A leucine on a loop, offering a hydrophobic side chain next to two strand histidines, marks this site on the ubiquitin-like domain of mouse Transmembrane and ubiquitin-like domain-containing protein 2. The binder is an antibody Fv.

Target sequence: INVRLKFLNDTEELAVARPEDTVGTLKSKYFPGQESQMKLIYQGRLLQDPARTLSSLNITNNCVIHCHRSPPGA

Starting design: VH: EVQLVQSGAEVKKPGSSVKVSCKASGGTSDRYSISWVRQAPGQGLEWMGVIDMKKGTANYAQKFQGRVTITADESTSTAYMELSSLRSEDTAVYYCARSYEENTMLLSWGQGTLVTVSS VL: NFMLTQPHSVSESPGKTVTISCTRSSGSIGDYIVQWYQQRPGSAPTTVIYENDGRPSGVPDRFSGSIDSSSNSASLTISGLKTEDEADYYCQSSEDSVSNLVFGGGTKLTVL

Predicted starting complex, target first:
């Protein structure tokens, strides 16, 4: 599936993922070295559990995931 | 930078309707949503509904279901909120606010439109 | 269906620190993002915190946001208080999807 990673500067990056991929896998692939600081938000939900699969979150093709880097120490 | 400019203040009689406009300019994306939020004098903020500007799909707070209609004109980047069967309790400042597509953050706010409903 | 509860008012002296709470009545606050808005008298609201702890460009770093899962609450903390911080502050969150936004009742901050 295609996932549109949307950033605060109004840019986006196309991510290609499988429904069985986890939040953790997605973060490791697209935000290496920054996984603990990168917040992913889907439809107002913060994706907190890195073990959740995209399919279990009802994340479908061409959906938008908002990406926000947390301040250090948060 | 996104700017939201709303139509001017209105004075209405009970039982009538009001339609407030919100024109968006700036920004780099054509995919965004406009929420409508009102504030009665001395009161807090109250969410009324939202429209996806690209899809034209609107959703309404339960309190306003049946009285509010939110529409979009994508070609002019303008959202409209129409509130019918006005009562004195509807006297408020009506704000529009922009969020990214499928997001709940209200990033930019319009200047507000005072609607006064007087008998 | 849920509510966000804020104290009606808080006050503190210039240079000090204040914390405004926002407690969610149902659902885990950590599962949904929280925004904070500042509204000065006679003005439209402005966003001071987005997505729990993010700060928009132009917002001073003395504004911070946090989440406390044990009390099911969010907090806005303002350090180094200035008289210009005197305003109403609203938290905001949602449920599933972008189709139901809820504001807290608002907190009036007085800087004495």
């Amino acid at each position: 599936i295609n996932v549109r990673l949307k950033f605060l500067n109004d840019t986006e990056e196309l991510a290609v993922a499988r429904p069985e991929d986890t939040v953790g896998t997605l973060k490791s692939k697209y935000f290496p070295g920054q996984e603990s600081q990168m917040k992913l938000i889907y439809q107002g939900r913060l994706l907190q559990d890195p073990a959740r699969t995209l399919s279990s979150l009802n994340i479908t093709n061409n959906c938008v995931i908002h990406c926000h880097r947390s301040p250090p120490g948060a | 930078e996104v700017q939201l400019v709303q139509s001017g203040a209105e004075v209405k009689k009970p039982g009538s309707s009001v339609k407030v406009s919100c024109k968006a300019s700036g920004g780099t994306s054509d995919r965004y949503s406009i929420s409508w939020v009102r504030q009665a004098p001395g009161q807090g903020l109250e969410w009324m509904g939202v429209i996806d500007m690209k899809k034209g799909t609107a959703n309404y707070a339960q309190k306003f279901q049946g009285r509010v209609t939110i529409t979009a004109d994508e070609s002019t980047s303008t959202a409209y909120m129409e509130l019918s069967s006005l009562r004195s309790e509807d006297t408020a400042v009506y704000y529009c606010a922009r969020s990214y597509e499928e997001n709940t953050m209200l990033l930019s706010w319009g200047q507000g439109t005072l609607v006064t409903v007087s008998s | 269906n849920f509510m966000l509860t804020q104290p009606h008012s808080v006050s503190e002296s210039p240079g000090k620190t204040v914390t405004i709470s926002c407690t969610r009545s149902s659902g885990s606050i950590g599962d949904y993002i929280v925004q904070w808005y500042q509204q000065r008298p006679g003005s439209a609201p402005t966003t001071v915190i987005y997505e729990n702890d993010g700060r928009p460009s132009g917002v001073p770093d003395r504004f911070s946001g946090s989440i406390d899962s044990s009390s099911n609450s969010a907090s806005l903390t303002i350090s180094g208080l200035k008289t210009e911080d005197e305003a109403d502050y609203y938290c905001q969150s949602s449920e599933d999807s972008v189709s139901n936004l809820v504001f807290g009742g608002g907190t009036k901050l007085t800087v004495l």

All structures and outcomes here are computed rather than measured. H: and L: mark the antibody's heavy and light chains, target residues have no prefix, and numbering is sequential along each chain. Each mutant is made from, and compared with, the best design so far, called the template.

## H:Y100Q

Suppose someone swaps in H:Y100Q. Is that an upgrade for binding?

Prediction: Yes, a large upgrade. In CDR-H3, H:Tyr100 hydrogen-bonds to the Leu8 backbone and rests against Asp10 and His66. Glutamine keeps the Leu8 and His66 contacts and forms hydrogen bonds to Asp10 and the Phe7 backbone, although H:Thr28 loses its bond to Asp10. A flexible amide, both donor and acceptor, seems to suit these polar groups better than a ring. This mutant becomes the template.

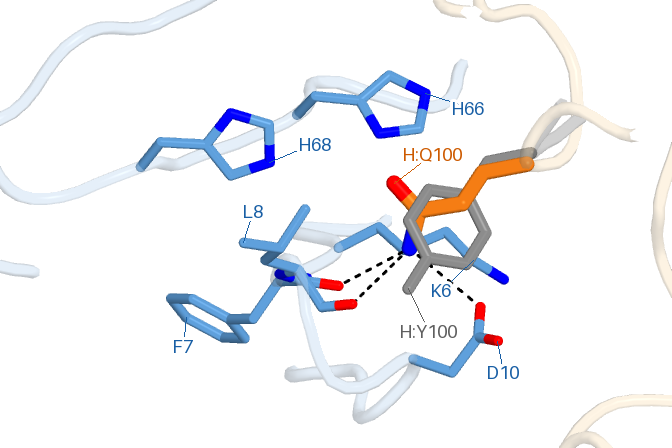
H:Y100Q near Phe7, Leu8, Asp10 and His66, with the old side chain gray, the new one orange and target residues blue. Each close-up shows one of several predicted models, with close polar atoms joined by dashes; some don't hold up in repeat predictions, and the text doesn't count them.

## H:S29I/H:E101M

What's the effect of H:S29I/H:E101M on binding?

Prediction: Strongly negative. Methionine keeps the backbone hydrogen bond from H:Glu101 to His66 but cannot replace its salt bridge with Arg4. In CDR-H1, isoleucine only grazes Asp10, where serine sits snugly. The missing charge pair is a plausible cause, though neither edit is tested alone.

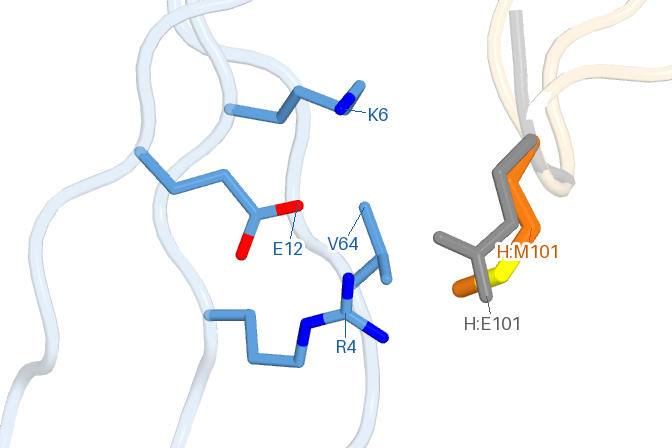
H:E101M beside Arg4, Lys6, Glu12 and Val64.

## H:N103P/L:S97T

Does H:N103P/L:S97T outperform the template at binding?

Prediction: No, it underperforms. H:Asn103 lies against His66, and L:Ser97 in CDR-L3 shares a backbone hydrogen bond with Gln43. Neither replacement holds a steady contact. H:Glu101 also loses its backbone bond to His66, perhaps because proline constrains CDR-H3.

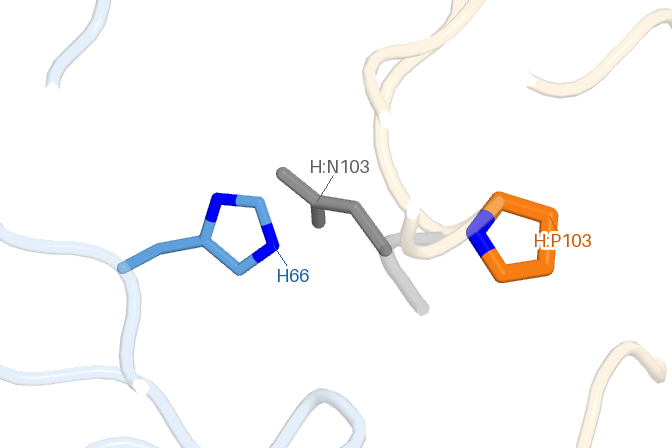
H:N103P beside His66.

## L:Y32R/L:S97G

Suppose someone swaps in L:Y32R/L:S97G. Is that an upgrade?

Prediction: No, more of a wash. In CDR-L1, L:Tyr32 leans on Arg45 and hydrogen-bonds to it, whereas arginine only brushes Gly44 and Arg45. Glycine here loses serine's backbone bond to Gln43. The contacts do not explain why these losses cost so little, and the template stays.

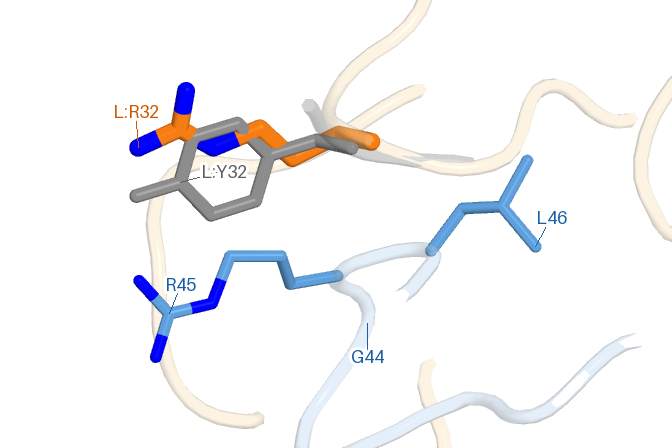
L:Y32R beside Gly44, Arg45 and Leu46.

## H:N103S/L:S97G

What's the effect of H:N103S/L:S97G on binding?

Prediction: Positive. H:Ser103 sits against His66 as asparagine does, and this time L:Gly97 keeps the backbone bond to Gln43. Smaller residues may let the loops settle more easily, but the unchanged contacts offer no explanation. Both edits are carried forward.

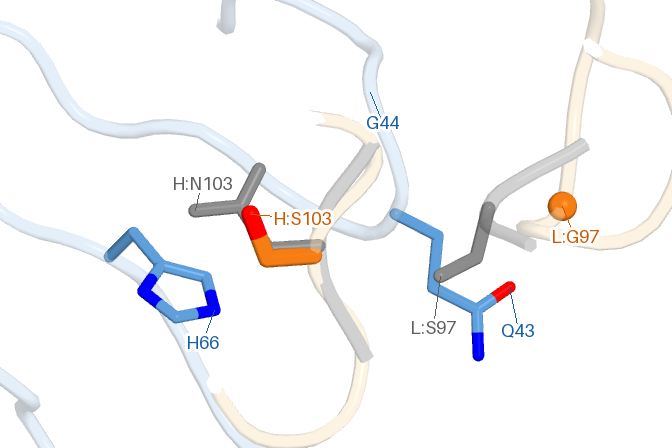
H:N103S/L:S97G with Gln43, Gly44 and His66.

## L:I33V/L:D96R

Does L:I33V/L:D96R outperform the template?

Prediction: Yes, it outperforms. Valine, one carbon smaller, preserves the fit against Ile41 and Gly44 and the backbone bond to Gly44. L:Arg96 gives up aspartate's salt bridge with Arg45 and finds no lasting partner on the target. Elsewhere, some hydrogen bonds go, but H:Met105 meets Leu8, L:Tyr32 meets Gly44 and L:Asp53 bonds to His68, so the benefit may be indirect. Both edits join the template.

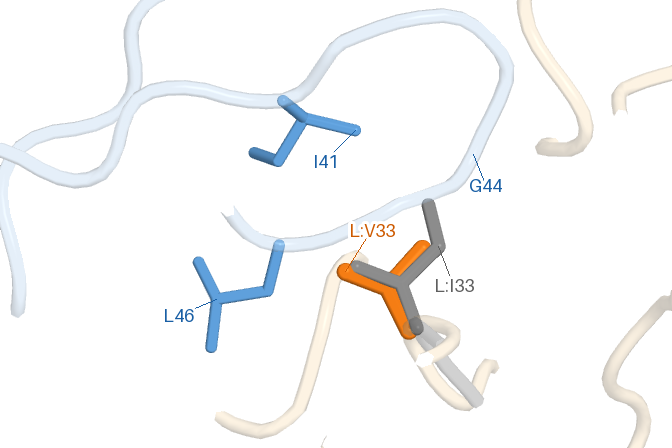
L:I33V beside Ile41, Gly44 and Leu46.

## L:N52V/L:V98T

Would swapping in L:N52V/L:V98T be an upgrade?

Prediction: No, a downgrade. L:Val98 rests on Gln43, which the similarly shaped but more polar threonine hardly reaches. In CDR-L2, valine loses the faint contacts of L:Asn52 with Lys39 and Leu46. The three contacts just gained with Leu8, Gly44 and His68 also disappear, suggesting a wider loosening.

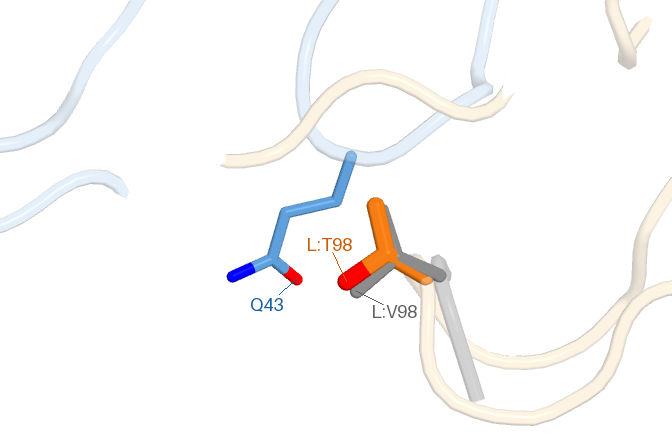
L:V98T beside Gln43.

## H:T104N/L:Y32S

What's the effect of H:T104N/L:Y32S?

Prediction: Neutral. Serine loses tyrosine's packing against Gly44 and Arg45, and H:Asn104 loses threonine's light touch on Gly44. CDR-L1 also drops backbone bonds to Leu46 and Gln48. A new salt bridge from H:Arg98 to Asp10 and contact between H:Leu107 and Leu8 may compensate. Neither edit is kept.

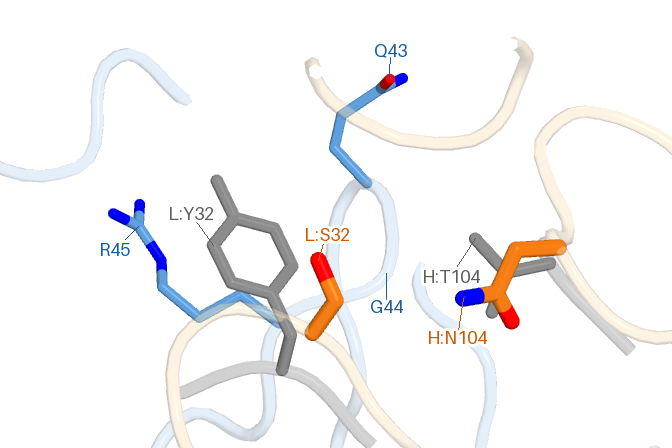
H:T104N/L:Y32S with Gln43, Gly44 and Arg45.

## H:S29D/L:Y32F

Does H:S29D/L:Y32F outperform the template?

Prediction: No, they perform alike. Phenylalanine covers Gly44 and Arg45 as tyrosine does. Where H:Ser29 now only skims Asp10, aspartate presses against it and forms a salt bridge with Lys6. Repulsion from the nearby Asp10 and Glu12 may cancel that attraction. The template is unchanged.

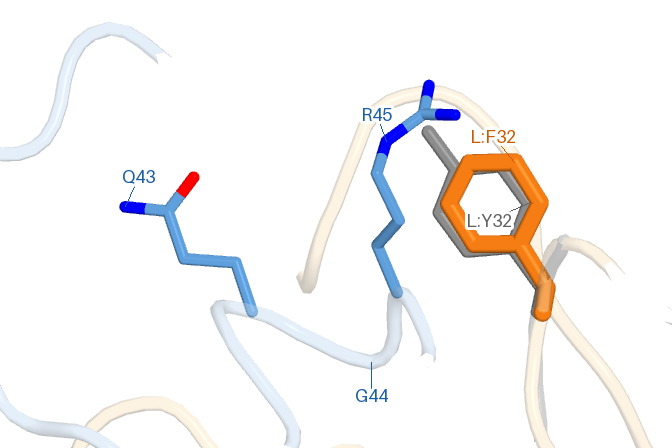
L:Y32F beside Gln43, Gly44 and Arg45.

## H:M105L

Suppose someone swaps in H:M105L. Is that an upgrade?

Prediction: Yes, an upgrade. This CDR-H3 leucine touches Leu8 less than methionine does, but H:Leu107 takes up that contact. L:Val33 gains packing with Leu46 and L:Asp53 with Lys39, while H:Arg31 no longer sits near the like-charged Arg4. The shorter, branched side chain may help its neighbours seat themselves. This mutant becomes the template.

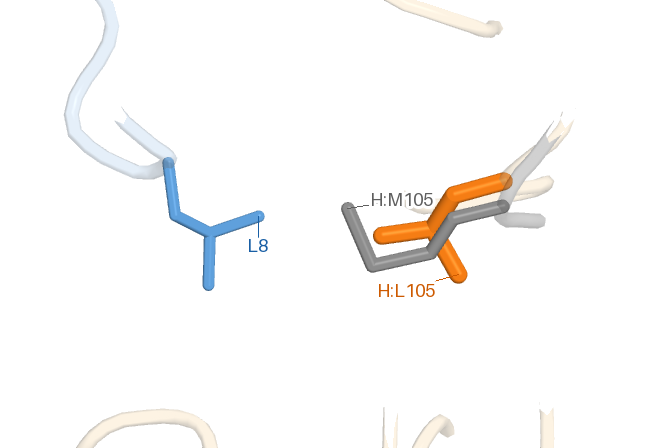
H:M105L beside Leu8.

## L:G54E

What's the effect of L:G54E on binding?

Prediction: Negative. In CDR-L2, glycine bonds to His68 through its backbone. Glutamate makes a salt bridge with Lys39 and hydrogen bonds to His68 and Ser70, but its neighbour L:Asp53 loses its packing against Lys39 and its bond to His68. The adjacent acids may compete for the same partners, so a well-connected new residue need not improve the whole interface.

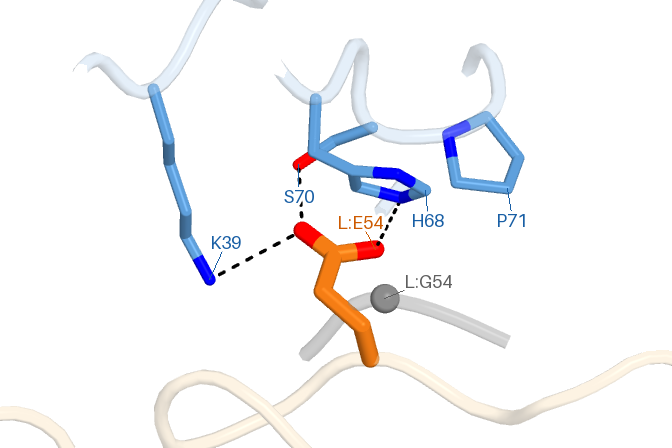
L:G54E beside Lys39, His68, Ser70 and Pro71.

## H:E101I/L:D53L

Does H:E101I/L:D53L outperform the template?

Prediction: No, it underperforms by a wide margin. Isoleucine keeps the backbone bond to His66 but loses glutamate's salt bridge with Arg4 and contact with Val64. Leucine only grazes Ser70 and Ala74, giving up aspartate's salt bridge with Lys39 and hydrogen bonds to His68 and Ser70. Taking the acidic partners away from two basic residues probably explains the drop.

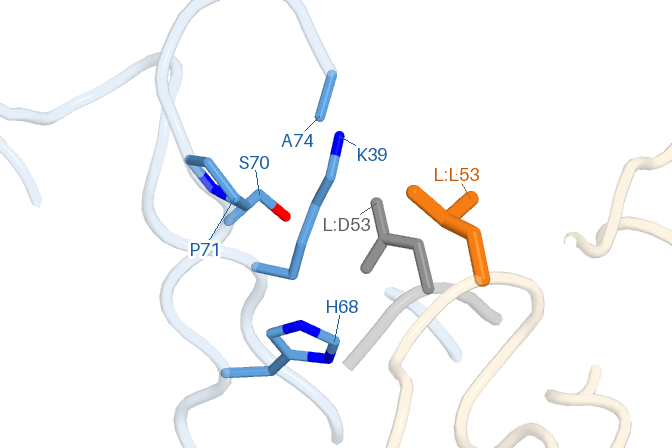
L:D53L beside Lys39, His68, Ser70, Pro71 and Ala74.

## L:Y50S/L:R55Y

Would swapping in L:Y50S/L:R55Y be an upgrade?

Prediction: No, a downgrade. The framework residue L:Tyr50 spans Leu8 and His68, and serine holds neither. L:R55Y trades a glancing contact with Pro71 for one with Leu8. The antibody shifts on the target and H:Gln100 loses its hold on Leu8, which suggests that the L:Tyr50 ring helps position the binder.

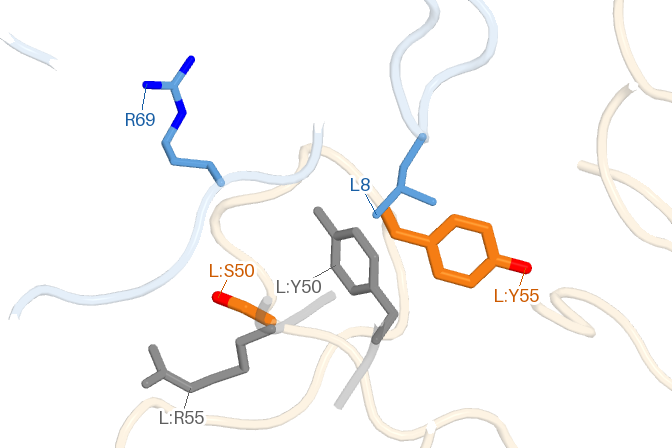
L:Y50S/L:R55Y near Leu8 and Arg69, with the old binder laid onto the new pose.

## H:Q100P/L:G30R

What's the effect of H:Q100P/L:G30R?

Prediction: Negative. Proline, which has no hydrogen-bond donor, loses glutamine's bonds to Phe7, Leu8 and Asp10 and scarcely meets His66. In CDR-L1, arginine keeps glycine's backbone bond to Gln48 and adds packing and another hydrogen bond there. That apparently cannot offset the loss in CDR-H3.

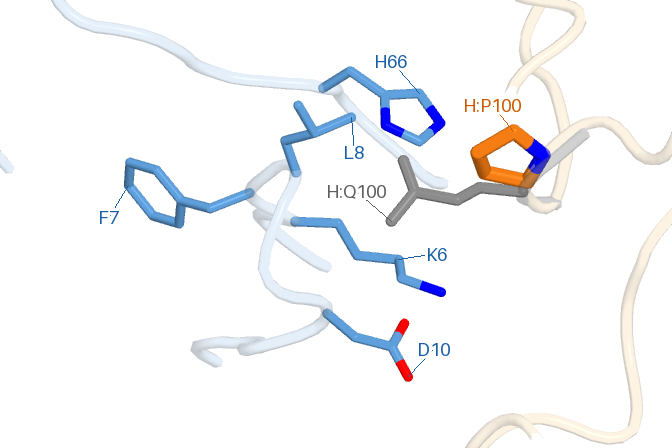
H:Q100P beside Lys6, Phe7, Leu8, Asp10 and His66.

## H:E102Q/H:T104D

Does H:E102Q/H:T104D outperform the template?

Prediction: No, it underperforms. Glutamine stays against Val64 but loses glutamate's hydrogen bond to Gln43, and aspartate loses threonine's slight contact with Gly44. Together the edits move a negative charge along CDR-H3 to a spot with no target partner, which may account for the decline.

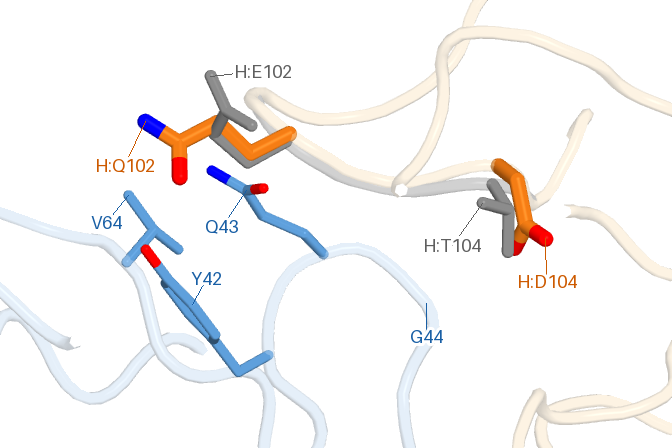
H:E102Q/H:T104D with Tyr42, Gln43, Gly44 and Val64.

## L:Y50L

Suppose someone swaps in L:Y50L. Is that an upgrade?

Prediction: No, a downgrade. Leucine still touches Leu8 and His68, but H:Gln100 no longer rests on Leu8, and L:Asp53 loses its Lys39 packing and His68 bond. Tyrosine's broad, flat ring may support the surrounding contacts in a way that hydrophobicity alone does not.

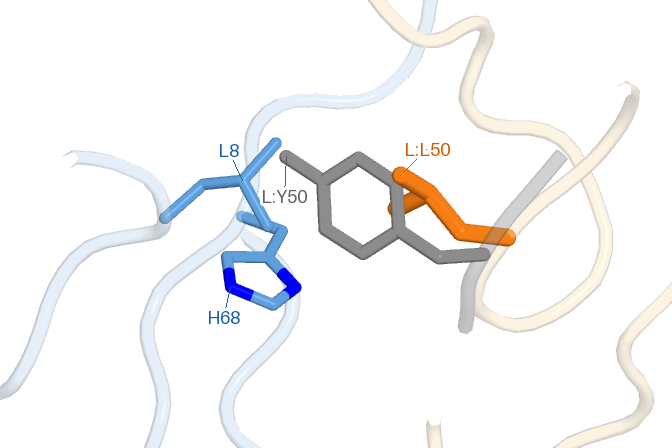
L:Y50L beside Leu8 and His68.

## L:G30R/L:Y50I

What's the effect of L:G30R/L:Y50I?

Prediction: Negative. Arginine again adds contacts with Gln48, and isoleucine retains those with Leu8 and His68. However, packing is lost between H:Gln100 and Leu8 and between L:Asp53 and Lys39, along with the bond from H:Glu102 to Gln43. This fits a preference for L:Tyr50, although the arginine's own effect is never isolated.

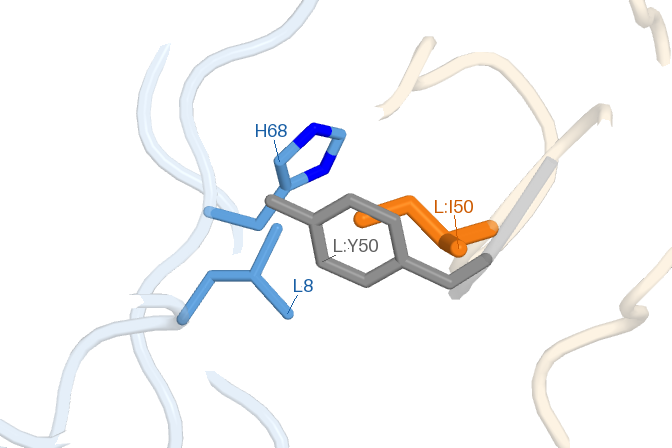
L:Y50I beside Leu8 and His68.

## What does this target want from a binder?

The best design carries H:Y100Q/H:N103S/H:M105L and L:I33V/L:D96R/L:S97G, and is predicted to bind far better than the start, with a confidently modelled interface.

Its sequence: VH: EVQLVQSGAEVKKPGSSVKVSCKASGGTSDRYSISWVRQAPGQGLEWMGVIDMKKGTANYAQKFQGRVTITADESTSTAYMELSSLRSEDTAVYYCARSQEESTLLLSWGQGTLVTVSS VL: NFMLTQPHSVSESPGKTVTISCTRSSGSIGDYVVQWYQQRPGSAPTTVIYENDGRPSGVPDRFSGSIDSSSNSASLTISGLKTEDEADYYCQSSERGVSNLVFGGGTKLTVL

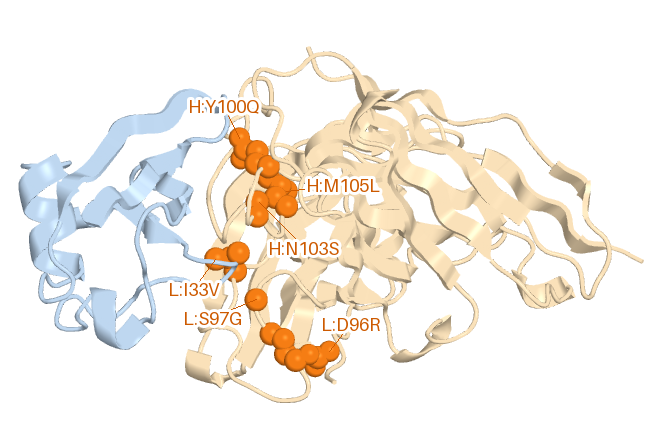
The final complex, with the target pale blue, the binder pale orange and side chains that differ from the start as orange spheres.

In the heavy chain, the predictions favor the amide of H:Gln100, which bonds to Asp10 and the backbone of Phe7 and Leu8, and they prefer H:Leu105 to methionine. In the light chain, they favor the ring of L:Tyr50 across Leu8 and His68. Single edits support all three.

Paired edits, which are less conclusive, point to acids facing basic and polar residues: H:Glu101 at Arg4, H:Glu102 at Gln43, and L:Asp53 at Lys39, His68 and Ser70. They also favor compact residues, with H:Ser103 at His66, L:Val33 at Ile41 and Gly44, and L:Gly97 and L:Val98 at Gln43. L:Tyr32 appears tolerant of replacement.

The predictions argue against hydrophobic replacements for the salt-bridging acids, proline at the tested CDR-H3 positions, small or aliphatic substitutes for L:Tyr50, and a glutamate in place of L:Gly54, where the neighbouring aspartate already engages the same partners.